# Mutating a minibinder against a HIT domain-containing protein

The target was a HIT domain-containing protein from Chloroflexota.

Target sequence: MCNDPMFTEEGSGHPQVIARLDVSKAILNRDWQFFKGSTILVFQDHMKELHHLSTEMQHRFVDDAARMAAALEKTFPDIKLNHGLFGNTEPHLHWHMILRRETDPSPRTTIWEADFPNVPQSDEDFRSLAAEIRRNL

Starting minibinder: QSPEVQEEELEELEEIFRAFLEVFGEFKEALKNGEDVTKLYSALKQYFYQFVQAYEAIPNKTPAMRRVLYRMRATYQRVMKLYKAWKRRQ

This is the structural model for those sequences.
Amino acid sequence: MCNDPMFTEEGSGHPQVIARLDVSKAILNRDWQFFKGSTILVFQDHMKELHHLSTEMQHRFVDDAARMAAALEKTFPDIKLNHGLFGNTEPHLHWHMILRRETDPSPRTTIWEADFPNVPQSDEDFRSLAAEIRRNL
Amino acid sequence: QSPEVQEEELEELEEIFRAFLEVFGEFKEALKNGEDVTKLYSALKQYFYQFVQAYEAIPNKTPAMRRVLYRMRATYQRVMKLYKAWKRRQ
């Protein structure tokens, strides 16, 4: 995550990048676009846990999450956001926002426990989706 | 949405579901015969996704469209359970 150009300042033009927020970068999650619009907020610094942040940084990160959640809800009506902070595989602090809908085949499980269709998308598809969401920030 | 457009939208959902059910029949036969169902499972996932895309593109869902969604979703849940059981035996 930290070394991927998508997550650096140099990668800000990447098709999956929605926006730079106050203390985080909002990026479309390529793996979860069955839940169209699903997003990751990547914290700006190499921190592992929410509670390792100063109180000020915790508040600013949560404000980023709330702002992003509102934009997603405005872009995609009739969703239920699932929020998650895990870190078992990628330790860099990041916040998942997964957009669950009535089409969800496993609504009573976490998304990690179900096998959802693979969704191939082009860079142009990602740019278009990112732009749509960005307009509602 | 005019009634004609909504009927065309419903017909599309039904066509996708019928195609899905044909592949589901093949999937069940392959399971019965002890065959590898990986490719059939992938096809079923693709039809389910095609259905989801068509359904989510409809601006004003009708009760008839929701009924097709609920049947499609329930059948796909069966597919996932059957595939998981098959994988455990491999």

All structures and outcomes here were computed rather than measured, with each verdict on binding drawn from a predicted interface.

## F48->Y, V52->A and E56->N

The mutant combining F48->Y, V52->A and E56->N, all in binder helix 2, scored above the starting design and became the reference. F48 had rested against target F34 and P105. Tyrosine kept P105, exchanged F34 for T103 and hydrogen-bonded to the T103 backbone, a plausible benefit of its added hydroxyl. The smaller A52 still reached target F34 and T103. N56 gave up the glutamate's salt bridge to target R101 but stayed against it and kept a hydrogen bond to T103. Elsewhere, binder Y76 lost its bond to the target D115 backbone. No single mutation could be credited.

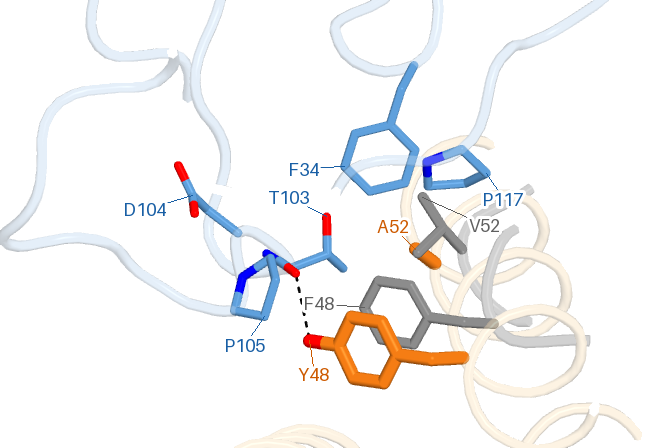
F48->Y and V52->A near target F34, T103 and P105, with old side chains in gray, new ones in orange and target residues in blue. These views use one predicted model apiece and draw its polar contacts as dashes; the text counts only contacts that most of the models share.

## E29->Q and K45->M

E29->Q with K45->M was predicted to be neutral, and the reference was retained. Binder position 29, in helix 1, had no lasting target contact with either side chain. In helix 2, K45 had formed a salt bridge with target D115, whereas methionine lay against P117. The nonpolar contact may have compensated, or the bridge may have contributed little.

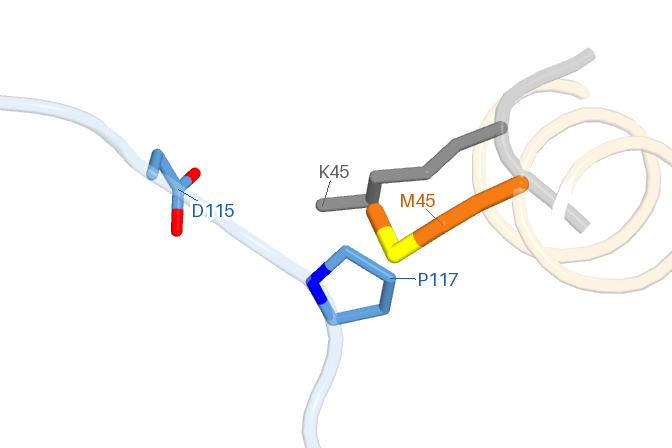
K45->M beside target D115 and P117.

## E29->Q and R89->A

Pairing E29->Q with R89->A left the prediction essentially unchanged, so neither was kept. Binder positions 29 and 89, the latter at the end of helix 3, made no persistent contact before or after mutation, which probably explained the indifference.

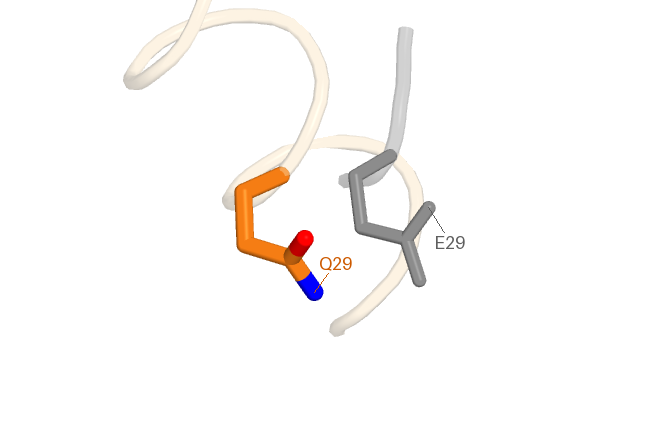
E29->Q, with no target residue near enough to be drawn.

## Y48->I and Q77->M

The calculation strongly disfavored Y48->I with Q77->M. Both mutations removed hydrogen bonds to the target backbone, from binder Y48 to T103 and from Q77, in helix 3, to P105. Isoleucine touched only target F34, and methionine merely grazed P105. Binder N56 and M80 also lost packing, although Y41 and Y76 gained contacts with target D115. Nonpolar side chains cannot replace a bond to a peptide group, a likely cost along this target loop.

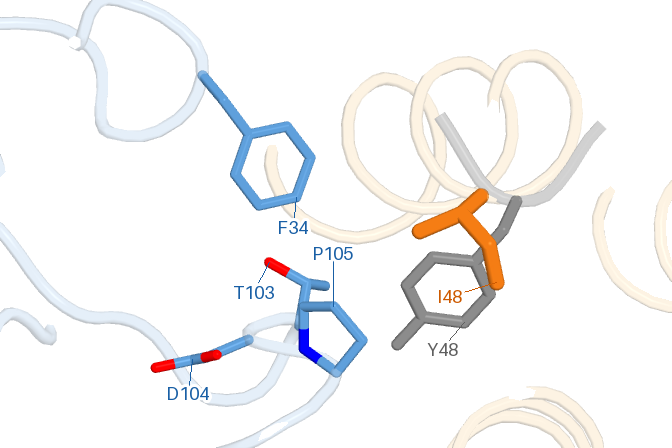
Y48->I near target F34, T103 and P105.

## R66->Y, R73->N and Y76->L

R66->Y, R73->N and Y76->L, all in helix 3, together scored far below the reference. Binder R66 had paired with the charge of target E102, R73 had hydrogen-bonded to its backbone, and Y76 had lain against P105. The mutant could not be placed reliably on the target, so its contacts were unknown. Losing both arginines around the acidic E102 was one possible cause.

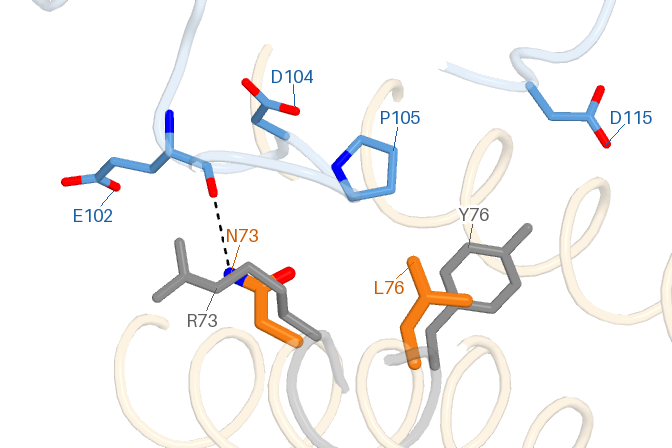
R73->N and Y76->L with target E102, D104, P105 and D115.

## Y41->W, R66->M and R73->E

The combination of Y41->W, R66->M and R73->E was predicted to be severely deleterious. It replaced the tyrosine in binder helix 2 that hydrogen-bonded to target D115, along with both arginines that held E102. Again no dependable binding arrangement emerged. A glutamate close to target E102 and D104 might have added repulsion, but its effect could not be separated from the others.

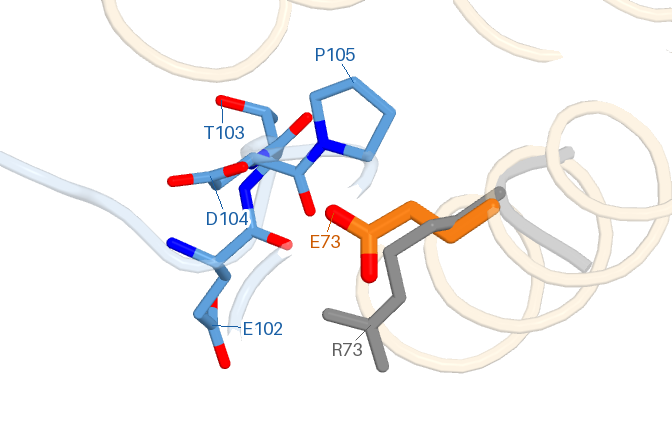
R73->E near target E102, T103, D104 and P105, with the mutant laid onto the earlier design's pose.

## L69->I and R73->F

L69->I with R73->F scored below the reference. In binder helix 3, L69 had spanned target E102 and T103, but isoleucine, which branches closer to the backbone, reached only T103. F73 settled against target P105 and could not supply the arginine's hydrogen bond to the E102 backbone. The new ring contact apparently did not make up for the looser hold on E102.

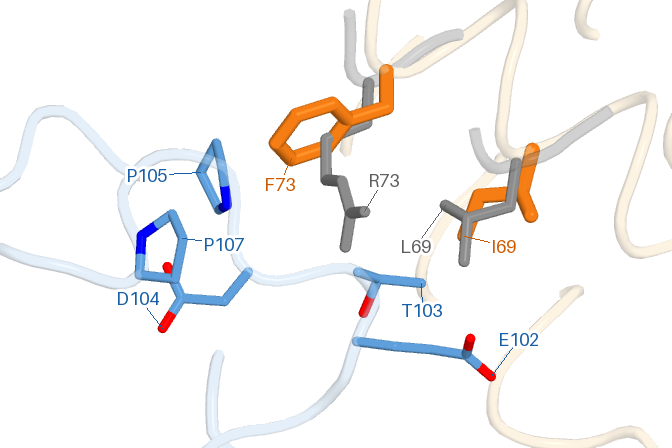
R73->F and L69->I facing target E102, T103, D104 and P105.

## Y49->F and N56->F

Y49->F with N56->F was heavily disfavored by the calculation. In binder helix 2, Y49 had touched target F34 and P117, while phenylalanine touched P117 and V119. F56 remained against target R101 but lost both the packing and the hydrogen bond that asparagine had made with T103. That polar contact was a plausible loss, although the shift away from F34 could also have mattered.

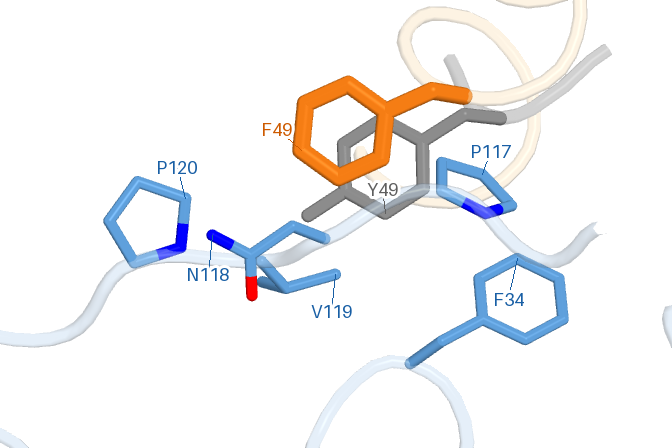
Y49->F among target F34, P117 and V119.

## K45->R, Y48->F and L69->I

The mutant carrying K45->R, Y48->F and L69->I was predicted to be deleterious. Binder R45 preserved the salt bridge to target D115 and added a hydrogen bond to the F116 backbone. F48, lacking the hydroxyl, lost its hold on target T103 and kept only P105. I69 again missed target E102, and binder N56 no longer packed against T103. The losses around E102 and T103 seemed to outweigh the added bond.

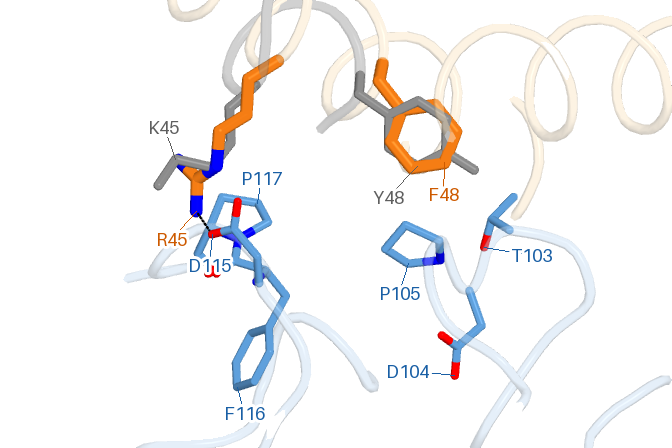
Y48->F and K45->R with target T103, P105, D115 and F116.

## Y49->W, A52->T and L69->K

Together, Y49->W, A52->T and L69->K scored far below the reference. Binder W49 covered target F34, P117 and V119, and T52 kept the alanine's partners, F34 and T103. K69 formed a salt bridge with target E102 but let go of T103, against which binder N56 also stopped packing. The contacts did not readily explain so large a decline, though the bulkier side chains may have disturbed the fit around T103.

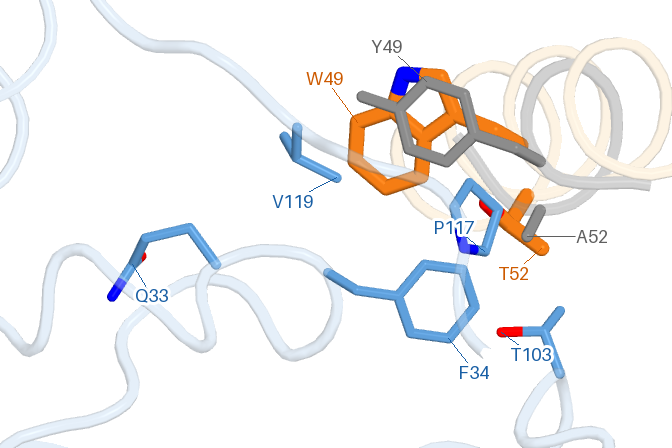
Y49->W and A52->T near target F34, T103, P117 and V119.

## Y48->D and A52->M

Y48->D with A52->M was strongly disfavored, and the calculation found no convincing placement for the mutant. Binder Y48 had bridged target T103 and P105, and A52 had sat against F34 and T103. A short, charged aspartate was probably a poor substitute for the ring, while methionine may have needed more room than was available.

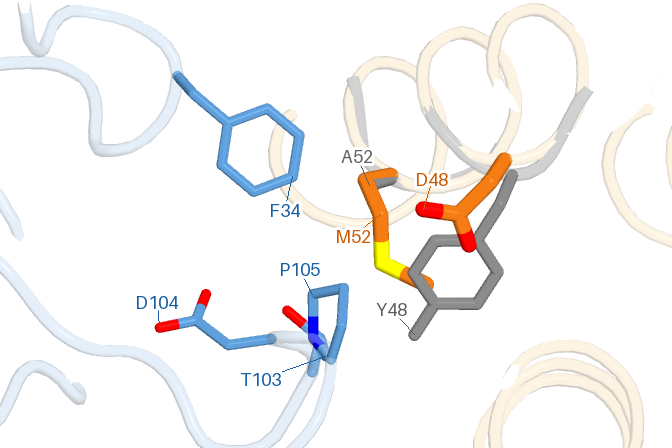
Y48->D and A52->M with target F34, T103, D104 and P105.

## Y55->P and L69->F

A large deleterious effect was predicted for Y55->P with L69->F. Binder Y55, in helix 2, and L69 had both lain against target E102 and T103, with the tyrosine also hydrogen-bonding to E102. The mutant's position on the target was too uncertain to assign contacts. Proline lacks the backbone NH that a helix needs, so it may have distorted helix 2 as well as removing the ring.

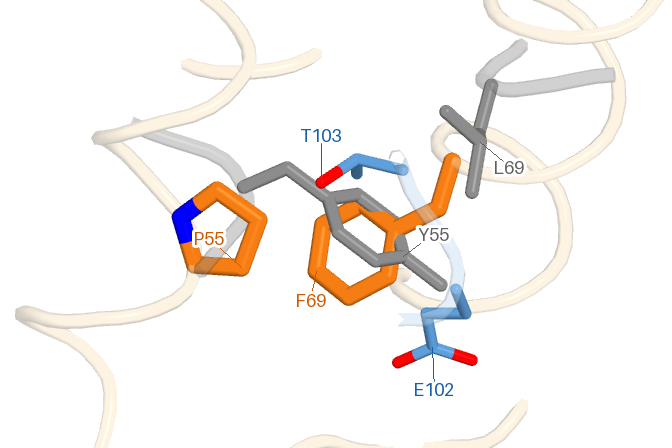
L69->F and Y55->P beside target E102 and T103.

## Y49->V and Y55->F

The calculation favored Y49->V with Y55->F, and this mutant became the reference. Binder V49 kept target F34 and P117 and added V119. Tryptophan had reached the same three in a disfavored mutant, so any advantage of valine presumably lay in its compact fit. F55 lost the hydrogen bond to target E102 but still packed against E102 and T103, suggesting that the hydroxyl was dispensable. Binder K45 also gained target P117, and Y48 gained F34. The two mutations' shares remained unresolved.

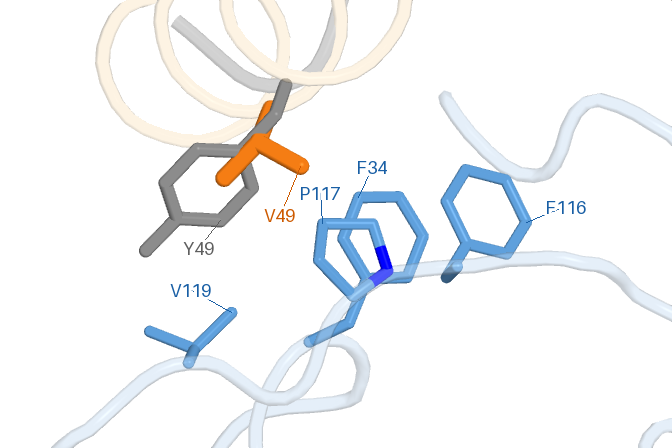
Y49->V among target F34, P117 and V119.

## Y41->E and L69->I

Y41->E with L69->I scored below the new reference. Binder Y41 had hydrogen-bonded to target D115, whereas glutamate, sharing the aspartate's charge, found no stable partner. I69 once more kept target T103 and lost E102. Every mutant containing I69 had shown this loss and been disfavored, which implicated isoleucine, although it was never tested alone.

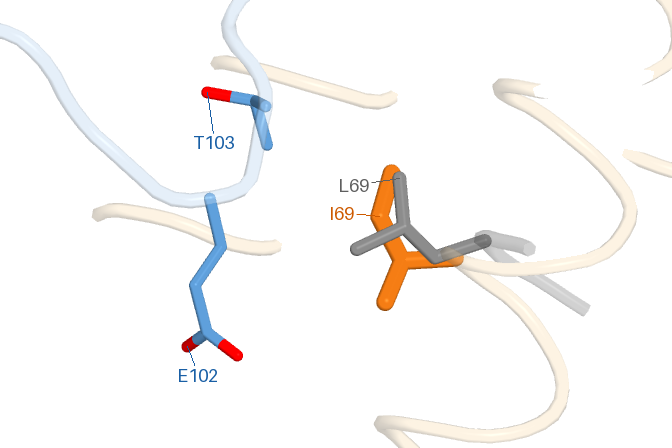
L69->I next to target E102 and T103.

## N56->H and R66->L

N56->H with R66->L was predicted to be markedly deleterious. Binder H56 preserved the asparagine's contact with target R101 and hydrogen bond to T103, and added packing against T103. L66, shorter and uncharged, lost the arginine's salt bridge and scarcely reached target E102. Binder F55 also slipped off E102, and A52 off target F34. The contacts pointed more toward position 66, without clearing the histidine.

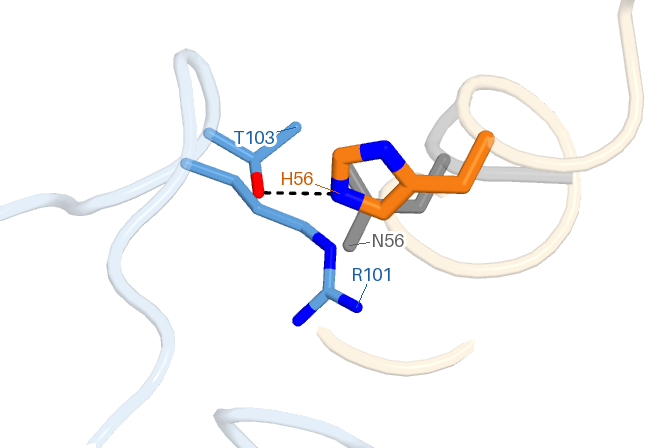
N56->H beside target R101 and T103.

## K45->Q and V79->A

The mutant with K45->Q and V79->A scored above the reference and replaced it. Binder Q45 stayed against target P117 but gave up the lysine's salt bridge to D115, and binder Y41 lost its hydrogen bond to that aspartate too. Target D115 instead met binder helix 3, packing against M80 and forming a salt bridge with K84. Position 79, in that helix, had no lasting target contact as valine or alanine, so any effect was probably indirect. The change of partners for D115 may have accounted for the gain.

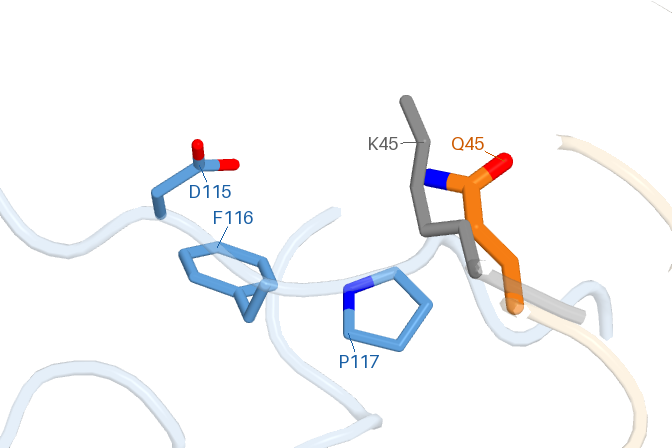
K45->Q near target D115, F116 and P117.

## R66->Q, L69->F and R73->K

R66->Q, L69->F and R73->K were, in combination, sharply disfavored. Binder Q66 lost the salt bridge to target E102 and found no replacement. F69 kept the leucine's partners, target E102 and T103, while K73 retained the bond to the E102 backbone but lost P105. Binder N56 gained packing against T103, but K61 lost a salt bridge to target D78, and M80 and K84 lost D115. Removing R66 may have loosened the wider interface, though the other mutations could have contributed.

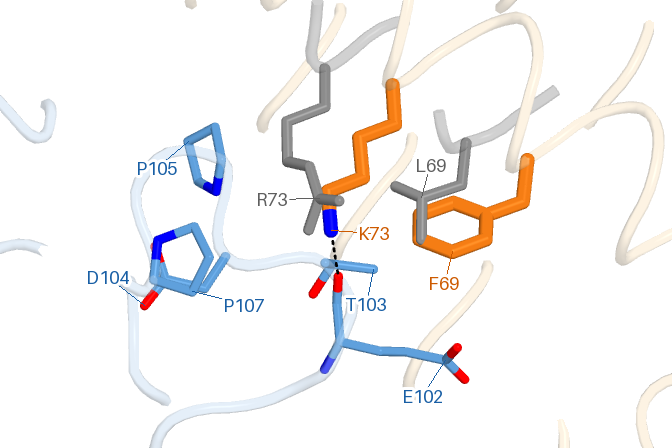
R73->K and L69->F with target E102, T103, D104 and P105.

## The resulting design

The best design carried K45->Q, F48->Y, Y49->V, V52->A, Y55->F, E56->N and V79->A. It scored far above the starting design, and its interface was predicted with confidence.

Final sequence: QSPEVQEEELEELEEIFRAFLEVFGEFKEALKNGEDVTKLYSALQQYYVQFAQAFNAIPNKTPAMRRVLYRMRATYQRAMKLYKAWKRRQ

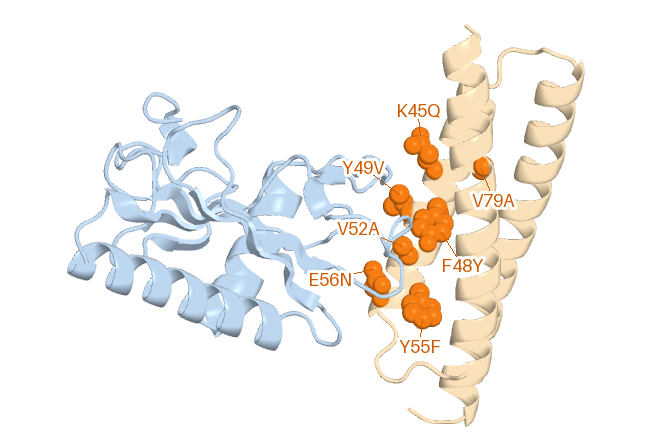
The whole final complex, with the target in pale blue, the binder in pale orange and side chains differing from the start as orange spheres.

## What the predictions favored

The predictions favored a close hold on the target loop from R101 to P105. Binder R66 supplied a positive charge for E102, and every mutant replacing it fared far worse, though always alongside other mutations. Binder Y48, R73 and Q77 hydrogen-bonded to the backbone of target T103, E102 and P105, respectively, and the small, polar N56 also bonded to T103. Nonpolar packing completed the hold, with binder F55 and L69 against target E102 and T103, and Y76 and M80 against P105.

Compact side chains were favored nearby, with binder V49 against target F34, P117 and V119, and A52 against F34 and T103. Binder position 45 needed no charge, and Q45 rested against target P117 while K84 paired with D115. Binder K61, in a loop, paired with target D78, but neither K61 nor K84 was mutated to test its importance.

Within the limits of combined mutations, the predictions argued against removing binder R66 or R73, stripping hydrogen-bonding groups from positions 48, 56 and 77, replacing L69, enlarging V49 or A52, and placing proline in helix 2. Added contacts did not rescue mutants that loosened the modelled hold on target E102 and T103.